An arginine, long and positively charged, sits two places before a tyrosine in a loop of our target, a MoaD/ThiS family protein from Thermoprotei.

Target sequence: MIRLHGILREESNTRELIVEGRCLTEVIEKLPESVRKVIMKYSQYLLILVNGKRVYDLTAVLEDNDIVDMIPPAGGGIL

The binder starts as this antibody Fv: VH: QVQLQETGGGLVQPGGSMKISCVTSGFSLSNSFMSWVRQSPGKGLEWVAEIISYEPIETTYYAPSVKGRFTVSRDDSQNMVYLQMNNLRAEDTGIYYCAQDLGNGAIFAYWGQGTTVTVSS VL: DIVLTQTPLTLPVSPGQRATISCRASQSLQTSLGTYLNWYQQKPGQPPKLLVHAVSNLASGVPARFSGSGSGTDFTLTIHPVEPEDFATYYCQQGSRLPATFGGGTKLEIK

Predicted starting complex, target first:
Amino acid sequence: MIRLHGILREESNTRELIVEGRCLTEVIEKLPESVRKVIMKYSQYLLILVNGKRVYDLTAVLEDNDIVDMIPPAGGGIL
Amino acid sequence: QVQLQETGGGLVQPGGSMKISCVTSGFSLSNSFMSWVRQSPGKGLEWVAEIISYEPIETTYYAPSVKGRFTVSRDDSQNMVYLQMNNLRAEDTGIYYCAQDLGNGAIFAYWGQGTTVTVSS
Amino acid sequence: DIVLTQTPLTLPVSPGQRATISCRASQSLQTSLGTYLNWYQQKPGQPPKLLVHAVSNLASGVPARFSGSGSGTDFTLTIHPVEPEDFATYYCQQGSRLPATFGGGTKLEIK
């Protein structure tokens, strides 16, 4: 299950969805185009959690019932 | 303006416990990525723990050296981040900083002045 | 855990010269989302200060004489020209893989 937060949720009009895939790369490819476009728009700035654990490698193997949270950057671009 | 100030350090015996605090301002703790980083002459700079908050999500992570002994938490109403340290060891001695992470790769953009924890008999 | 090895441990330079500090990672820091190798400056009695993030991006207010470069396992911080206020200790840090880890530091000293 993929959960979208903040501006990802608002711009995609999607809170969560269930998608099959062996890794995040496959899961992202299987998303509806409207959702995938929003994710790719912010991809450089996302924090991705798998079962509450921070993940940087989209090719890492997912298991059934894994929960993926996609979180947009906190703070106002202070850099 | 982001400001961070640590308090609560001091001397503690091995096996003892201590709770240190970080007073925050200039951002919302309920949508923030905060870490504790410590510095010692023997081990240099070492990431200790993080608390990632994005309502309703809150998750914590710990370095292997402290997992099971340390607990990170927050209190939004008081703008506080806490580190509860139990079963302290000599190697836990150091200056403890709270830092704000930008959330795109553990980028510690803002640091407090630090508080010193000394574990000695 | 990823080990970051900085060289040299001490770097004597004169003001106006070029300083180059190396950081080598025990494994690649490249991820699908970016390469998260950061640089910090620390002066005695102060916390670390972020200079460069994600290899080559200068933090706000950092002078253009600082630059970062590198990829994979090999990264550099360059200061040119070195100014008197730049004498400090410099740390690399990776955020590409959990747990985040730091290099051992390079002390930039007046020659």

Every structure and every verdict on binding here is computed, not measured. HC and LC mark heavy- and light-chain residues, numbered sequentially along each chain; unmarked residues are the target's. Each step is built on, and compared with, the best design so far.

What comes of methionine in place of HC Asn104 and tyrosine in place of HC Ala106, both in CDR-H3? The design ranks higher, and both mutations stay. The start has no reliable placement on the target, but now the methionine lies against Leu46, Leu47 and Tyr56, while the tyrosine touches and hydrogen-bonds to Arg54. Either mutation could be responsible.

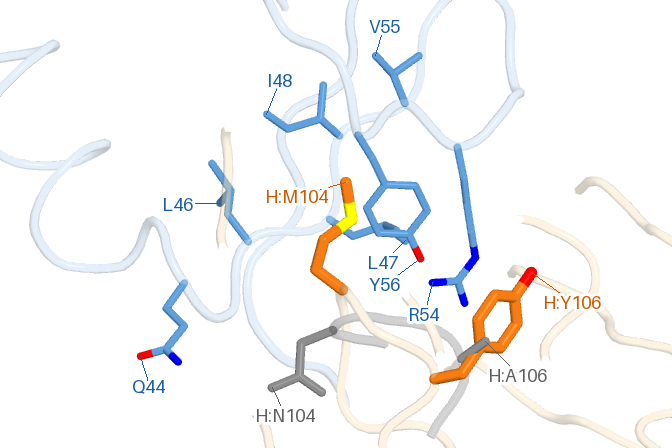
HC Met104 and HC Tyr106 near Leu47, Arg54 and Tyr56, with old side chains gray, new ones orange and target residues blue. Only one of the repeated predictions is pictured each time, with dashes for its possible hydrogen bonds; a bond that most other predictions lack is treated as absent in the text.

What about glutamine in place of HC Phe33 in CDR-H1, with methionine in place of HC Gly103 in CDR-H3? The pair is predicted to improve binding and is kept. Glutamine retains Leu47 but gives up Ile71 and Ala74. Methionine preserves a backbone hydrogen bond to Arg54 and reaches Tyr45 and Leu79, nonpolar contact that may outweigh the loss.

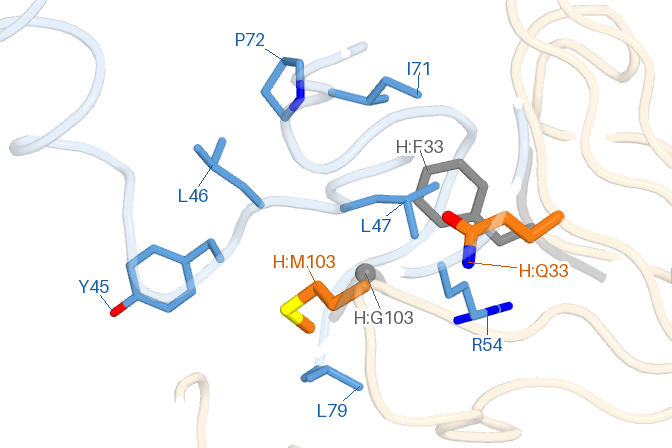
HC Gln33 and HC Met103 with Tyr45, Leu47, Ile71 and Leu79.

How does arginine in place of HC Ile57 (CDR-H2) fare alongside phenylalanine in place of LC Thr31 (CDR-L1)? This ranks lower and is dropped. Isoleucine rests on Leu49 and Asp69, whereas arginine lies beside Arg3, where like charges probably repel. Phenylalanine touches Tyr56, as threonine does.

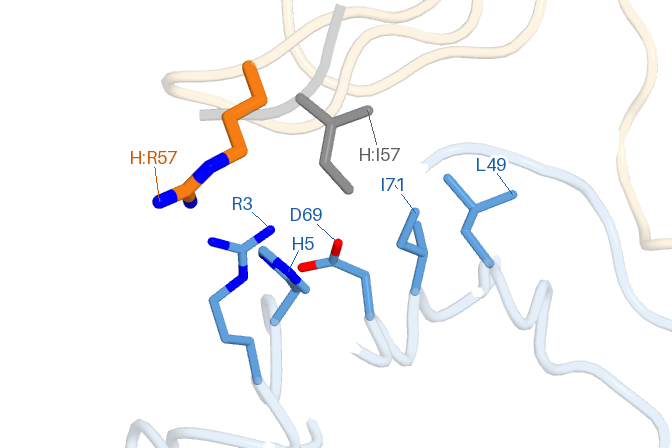
Arginine in place of HC Ile57, near Arg3, Leu49 and Asp69.

And aspartate in place of LC Ser32 (CDR-L1), with arginine in place of LC Gly95 (CDR-L3)? The result ranks far lower and is discarded. Serine hydrogen-bonds to Tyr56, Asp57 and Leu58, and the glycine backbone to Tyr56. The variant cannot be placed reliably, and this step alone cannot divide the blame.

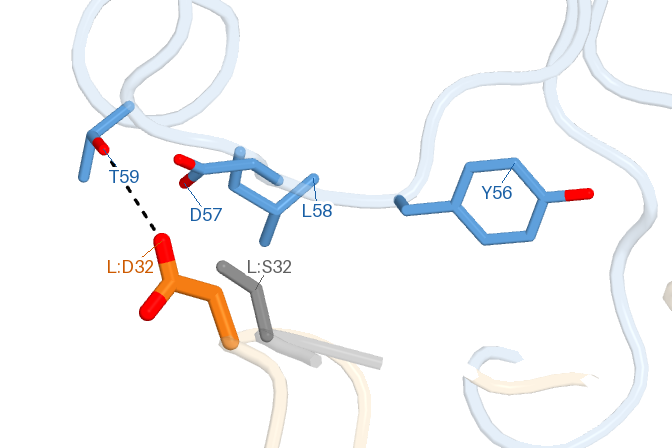
Aspartate in place of LC Ser32, near Tyr56, Asp57 and Leu58.

What does methionine in place of LC Gly95 do alone? It is predicted to impair binding, so glycine stays. The backbone hydrogen bond to Tyr56 disappears, as does the salt bridge from HC Asp101 to Arg54. There may be no room here for a large side chain.

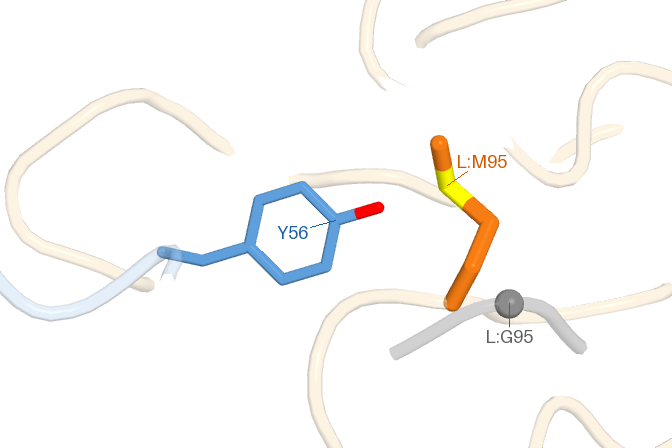
Methionine in place of LC Gly95, beside Tyr56.

What if CDR-H3 takes methionine in place of HC Asp101, arginine in place of HC Leu102 and threonine in place of HC Tyr110? The trio is predicted to be strongly deleterious and is rejected. No dependable complex emerges. The original residues respectively pair with Arg54, touch Gly77 and Leu79, and hydrogen-bond to the backbone of Gly76 and Ile78, so several possible anchors change at once.

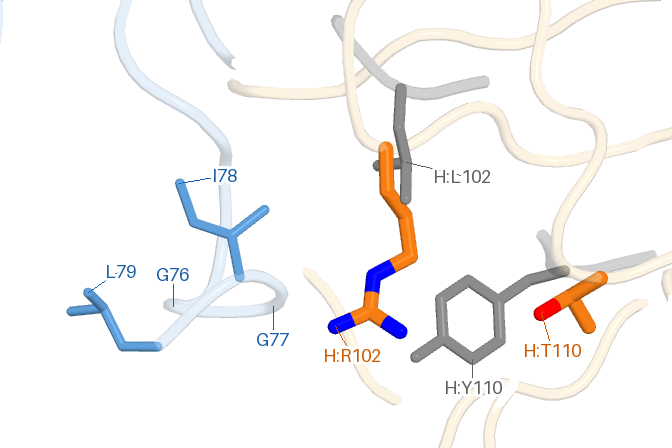
HC Arg102 and HC Thr110 with Gly76 through Leu79.

How about threonine in place of HC Ser28 (CDR-H1), serine in place of HC Tyr106 and phenylalanine in place of HC Tyr110? The design ranks far lower, and none is kept. Its placement is uncertain. HC Ser28 has no stable contact, so suspicion falls on losing the tyrosines, which hydrogen-bond to Arg54 and the backbone of the target's tail.

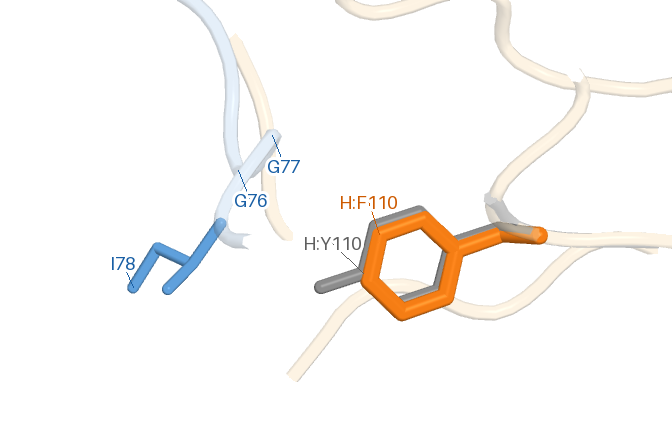
Phenylalanine in place of HC Tyr110, overlaid on the earlier design's pose, near Gly76, Gly77 and Ile78.

Where does aspartate in place of HC Pro56, in CDR-H2, lead? It is predicted to impair binding severely, and proline remains. Proline leans on Arg3, and although an acid might seem a natural partner, the variant finds no convincing fit. Perhaps the loop depends on proline's rigidity.

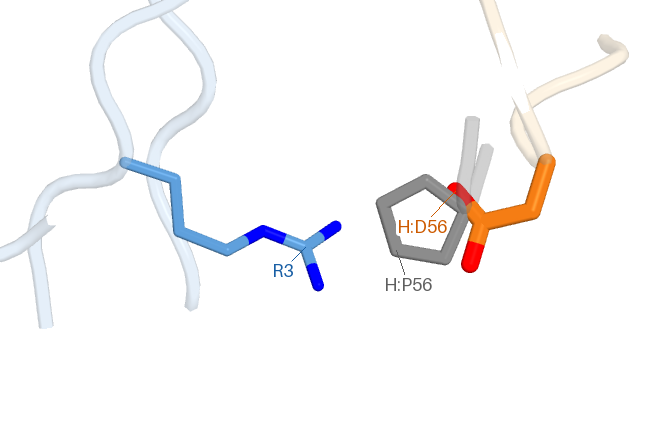
Aspartate in place of HC Pro56, beside Arg3.

What of phenylalanine in place of HC Leu102? This mutation is predicted to be beneficial and is adopted. Both side chains contact Gly77 and Leu79, but a flat ring may cover the glycine-rich tail better. LC Ser60 also gains a backbone hydrogen bond with Leu79, while HC Tyr61 loses its bond to Gly52.

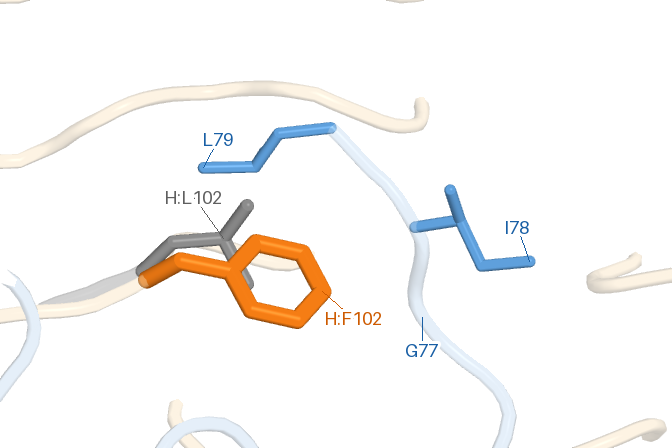
Phenylalanine in place of HC Leu102, with Gly77, Ile78 and Leu79.

What follows from leucine in place of both HC Thr59 (CDR-H2) and HC Met103? The variant ranks far lower and is set aside. It has no trustworthy pose. Leucine cannot supply threonine's hydrogen bond to the Gly52 backbone, and its branch may fit less well than flexible methionine among Tyr45, Pro73 and Leu79.

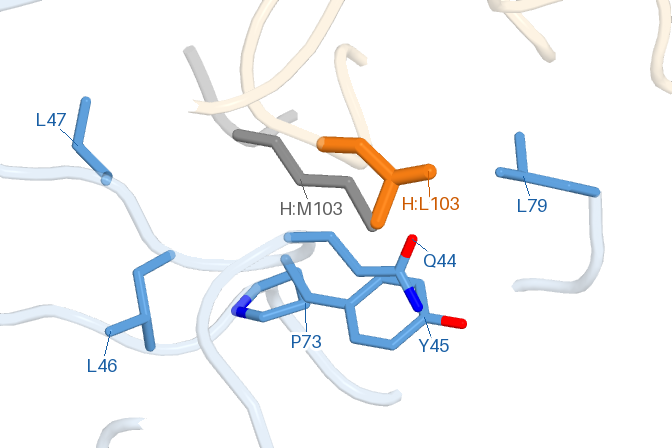
Leucine in place of HC Met103, near Tyr45, Pro73 and Leu79.

And asparagine in place of HC Met104, with phenylalanine in place of LC Leu33 in CDR-L1? Together they rank lower, so neither stays. Asparagine adds hydrogen bonds to the target's backbone but loses methionine's packing against Ile48, Arg54 and Val55; phenylalanine keeps leucine's partners. Extra hydrogen bonds may not repay the cost of burying a polar group.

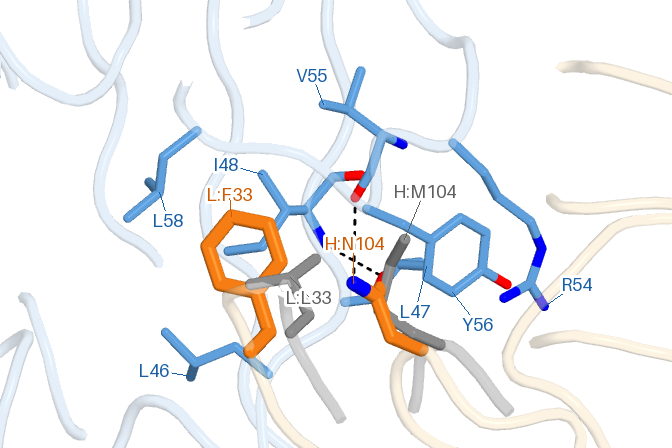
HC Asn104 and LC Phe33 with Ile48, Val55, Tyr56 and Leu58.

What happens with valine in place of HC Ala109, in CDR-H3? It is predicted to be roughly neutral, and alanine is retained. Valine meets Leu79, which alanine only grazes, but HC Phe102 loses Gly77 and HC Tyr110 its bond to Ile78. The effects may cancel.

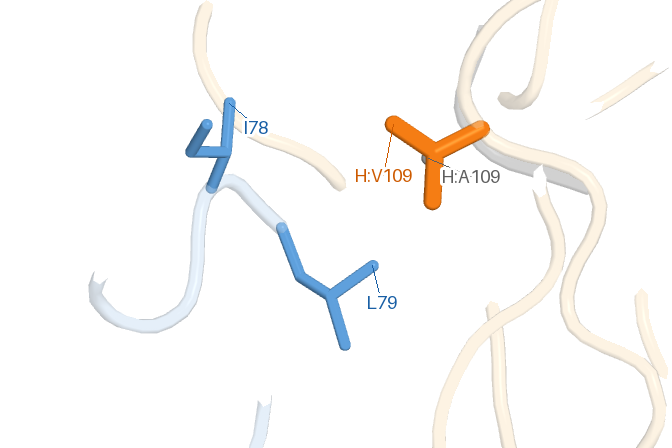
Valine in place of HC Ala109, beside Ile78 and Leu79.

How do valine in place of HC Ile57, aspartate in place of LC Ser32 and tryptophan in place of LC Tyr36 (CDR-L1) fare? They rank higher, and all carry forward. Valine keeps Asp69, leaving Leu49 to HC Ile52, and tryptophan offers Tyr56 a broader ring. Aspartate hydrogen-bonds with the backbone of Tyr56 and Leu58 despite the nearby charge of Asp57. None earns sole credit, but the earlier setback involving this aspartate now points toward arginine in place of LC Gly95.

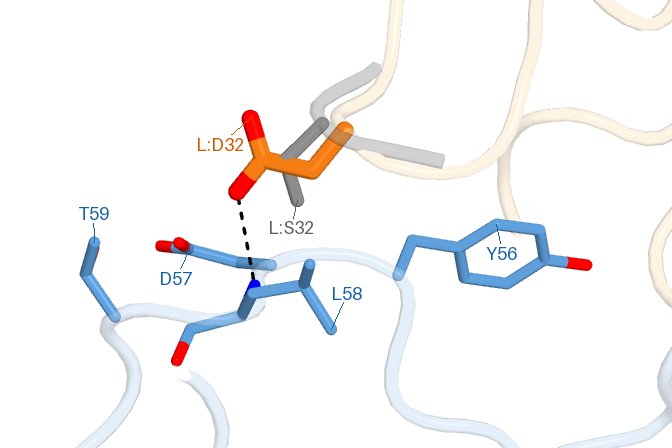
Aspartate in place of LC Ser32, with Tyr56 through Thr59.

What about glycine in place of HC Met103, with phenylalanine in place of LC Leu33? This is predicted to impair binding greatly and is abandoned. Glycine forfeits the packing against Tyr45 and Leu79 and the bond to Arg54. Phenylalanine adds contact with Val55 and Asp57, yet both designs carrying it rank lower, so it may share the blame.

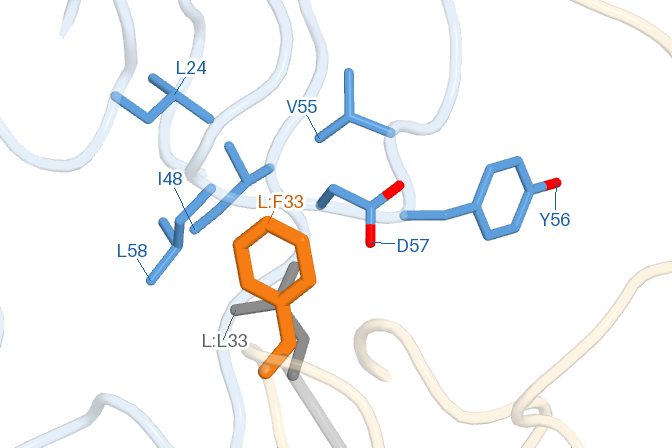
Phenylalanine in place of LC Leu33, near Ile48 and Val55 through Leu58.

What if we put leucine in place of both LC Trp36 and LC Gly95, and methionine in place of LC Ser96 (CDR-L3)? The design ranks far lower and is dropped. LC Leu36 still contacts Tyr56, while methionine, like serine, only brushes it. Replacing the glycine again coincides with losing its bond to Tyr56 and the HC Asp101 salt bridge, which suggests crowding.

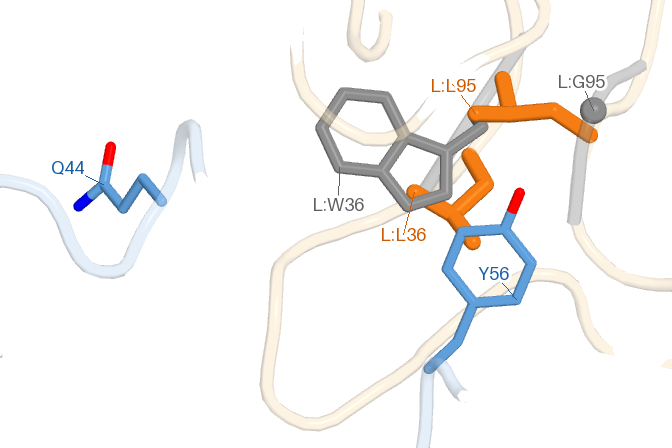
LC Leu36 and LC Leu95 with Gln44 and Tyr56.

And isoleucine in place of HC Val57, asparagine in place of LC Asp32 and arginine in place of LC Ser60 (CDR-L2)? The set is predicted to be deleterious and is not kept. Isoleucine regains Leu49, and arginine preserves the backbone bond with Leu79. Asparagine loses the backbone bond with Tyr56 and contact with Asp57, a possible cause.

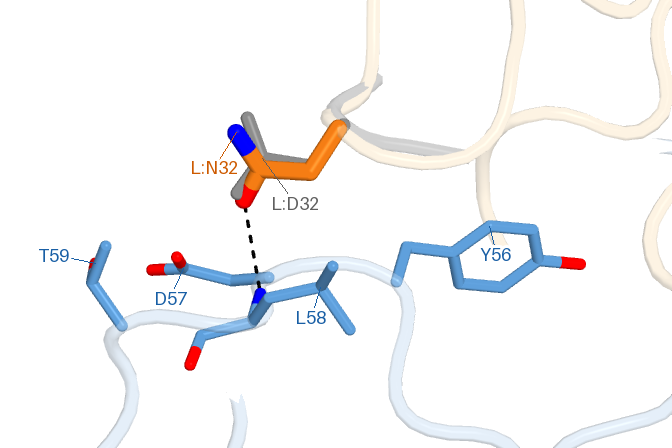
Asparagine in place of LC Asp32, near Tyr56, Asp57 and Leu58.

The best design overall ranks far higher than the start and has a confidently modelled interface. It carries HC Gln33, HC Val57, HC Phe102, HC Met103, HC Met104, HC Tyr106, LC Asp32 and LC Trp36.

Its sequence: VH: QVQLQETGGGLVQPGGSMKISCVTSGFSLSNSQMSWVRQSPGKGLEWVAEIISYEPVETTYYAPSVKGRFTVSRDDSQNMVYLQMNNLRAEDTGIYYCAQDFMMGYIFAYWGQGTTVTVSS VL: DIVLTQTPLTLPVSPGQRATISCRASQSLQTDLGTWLNWYQQKPGQPPKLLVHAVSNLASGVPARFSGSGSGTDFTLTIHPVEPEDFATYYCQQGSRLPATFGGGTKLEIK

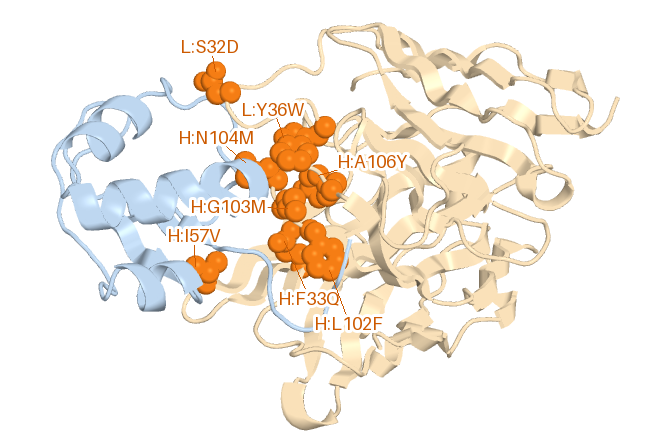
The whole final complex, target pale blue and binder pale orange, with side chains that differ from the start as orange spheres.

So what does this target want? The predictions favor surrounding Arg54 with acids, HC Glu50 and HC Asp101, and with HC Tyr106. They favor flexible nonpolar side chains nearby: HC Met103 between Tyr45 and Leu79, and HC Met104 across Leu47, Ile48, Val55 and Tyr56. The target's tail suits aromatics, HC Phe102 for packing and HC Tyr110 for hydrogen bonding. Around Tyr56, the preferred arrangement combines packing from LC Leu33 and LC Trp36 with backbone bonds from LC Asp32 and LC Gly95.

The predictions argue most directly against bulk in place of LC Gly95 and aspartate in place of HC Pro56. Less certainly, since those mutations come in groups, they discourage positive charge beside Arg3, replacing either methionine, and removing the polar partners of Arg54 or the target's backbone.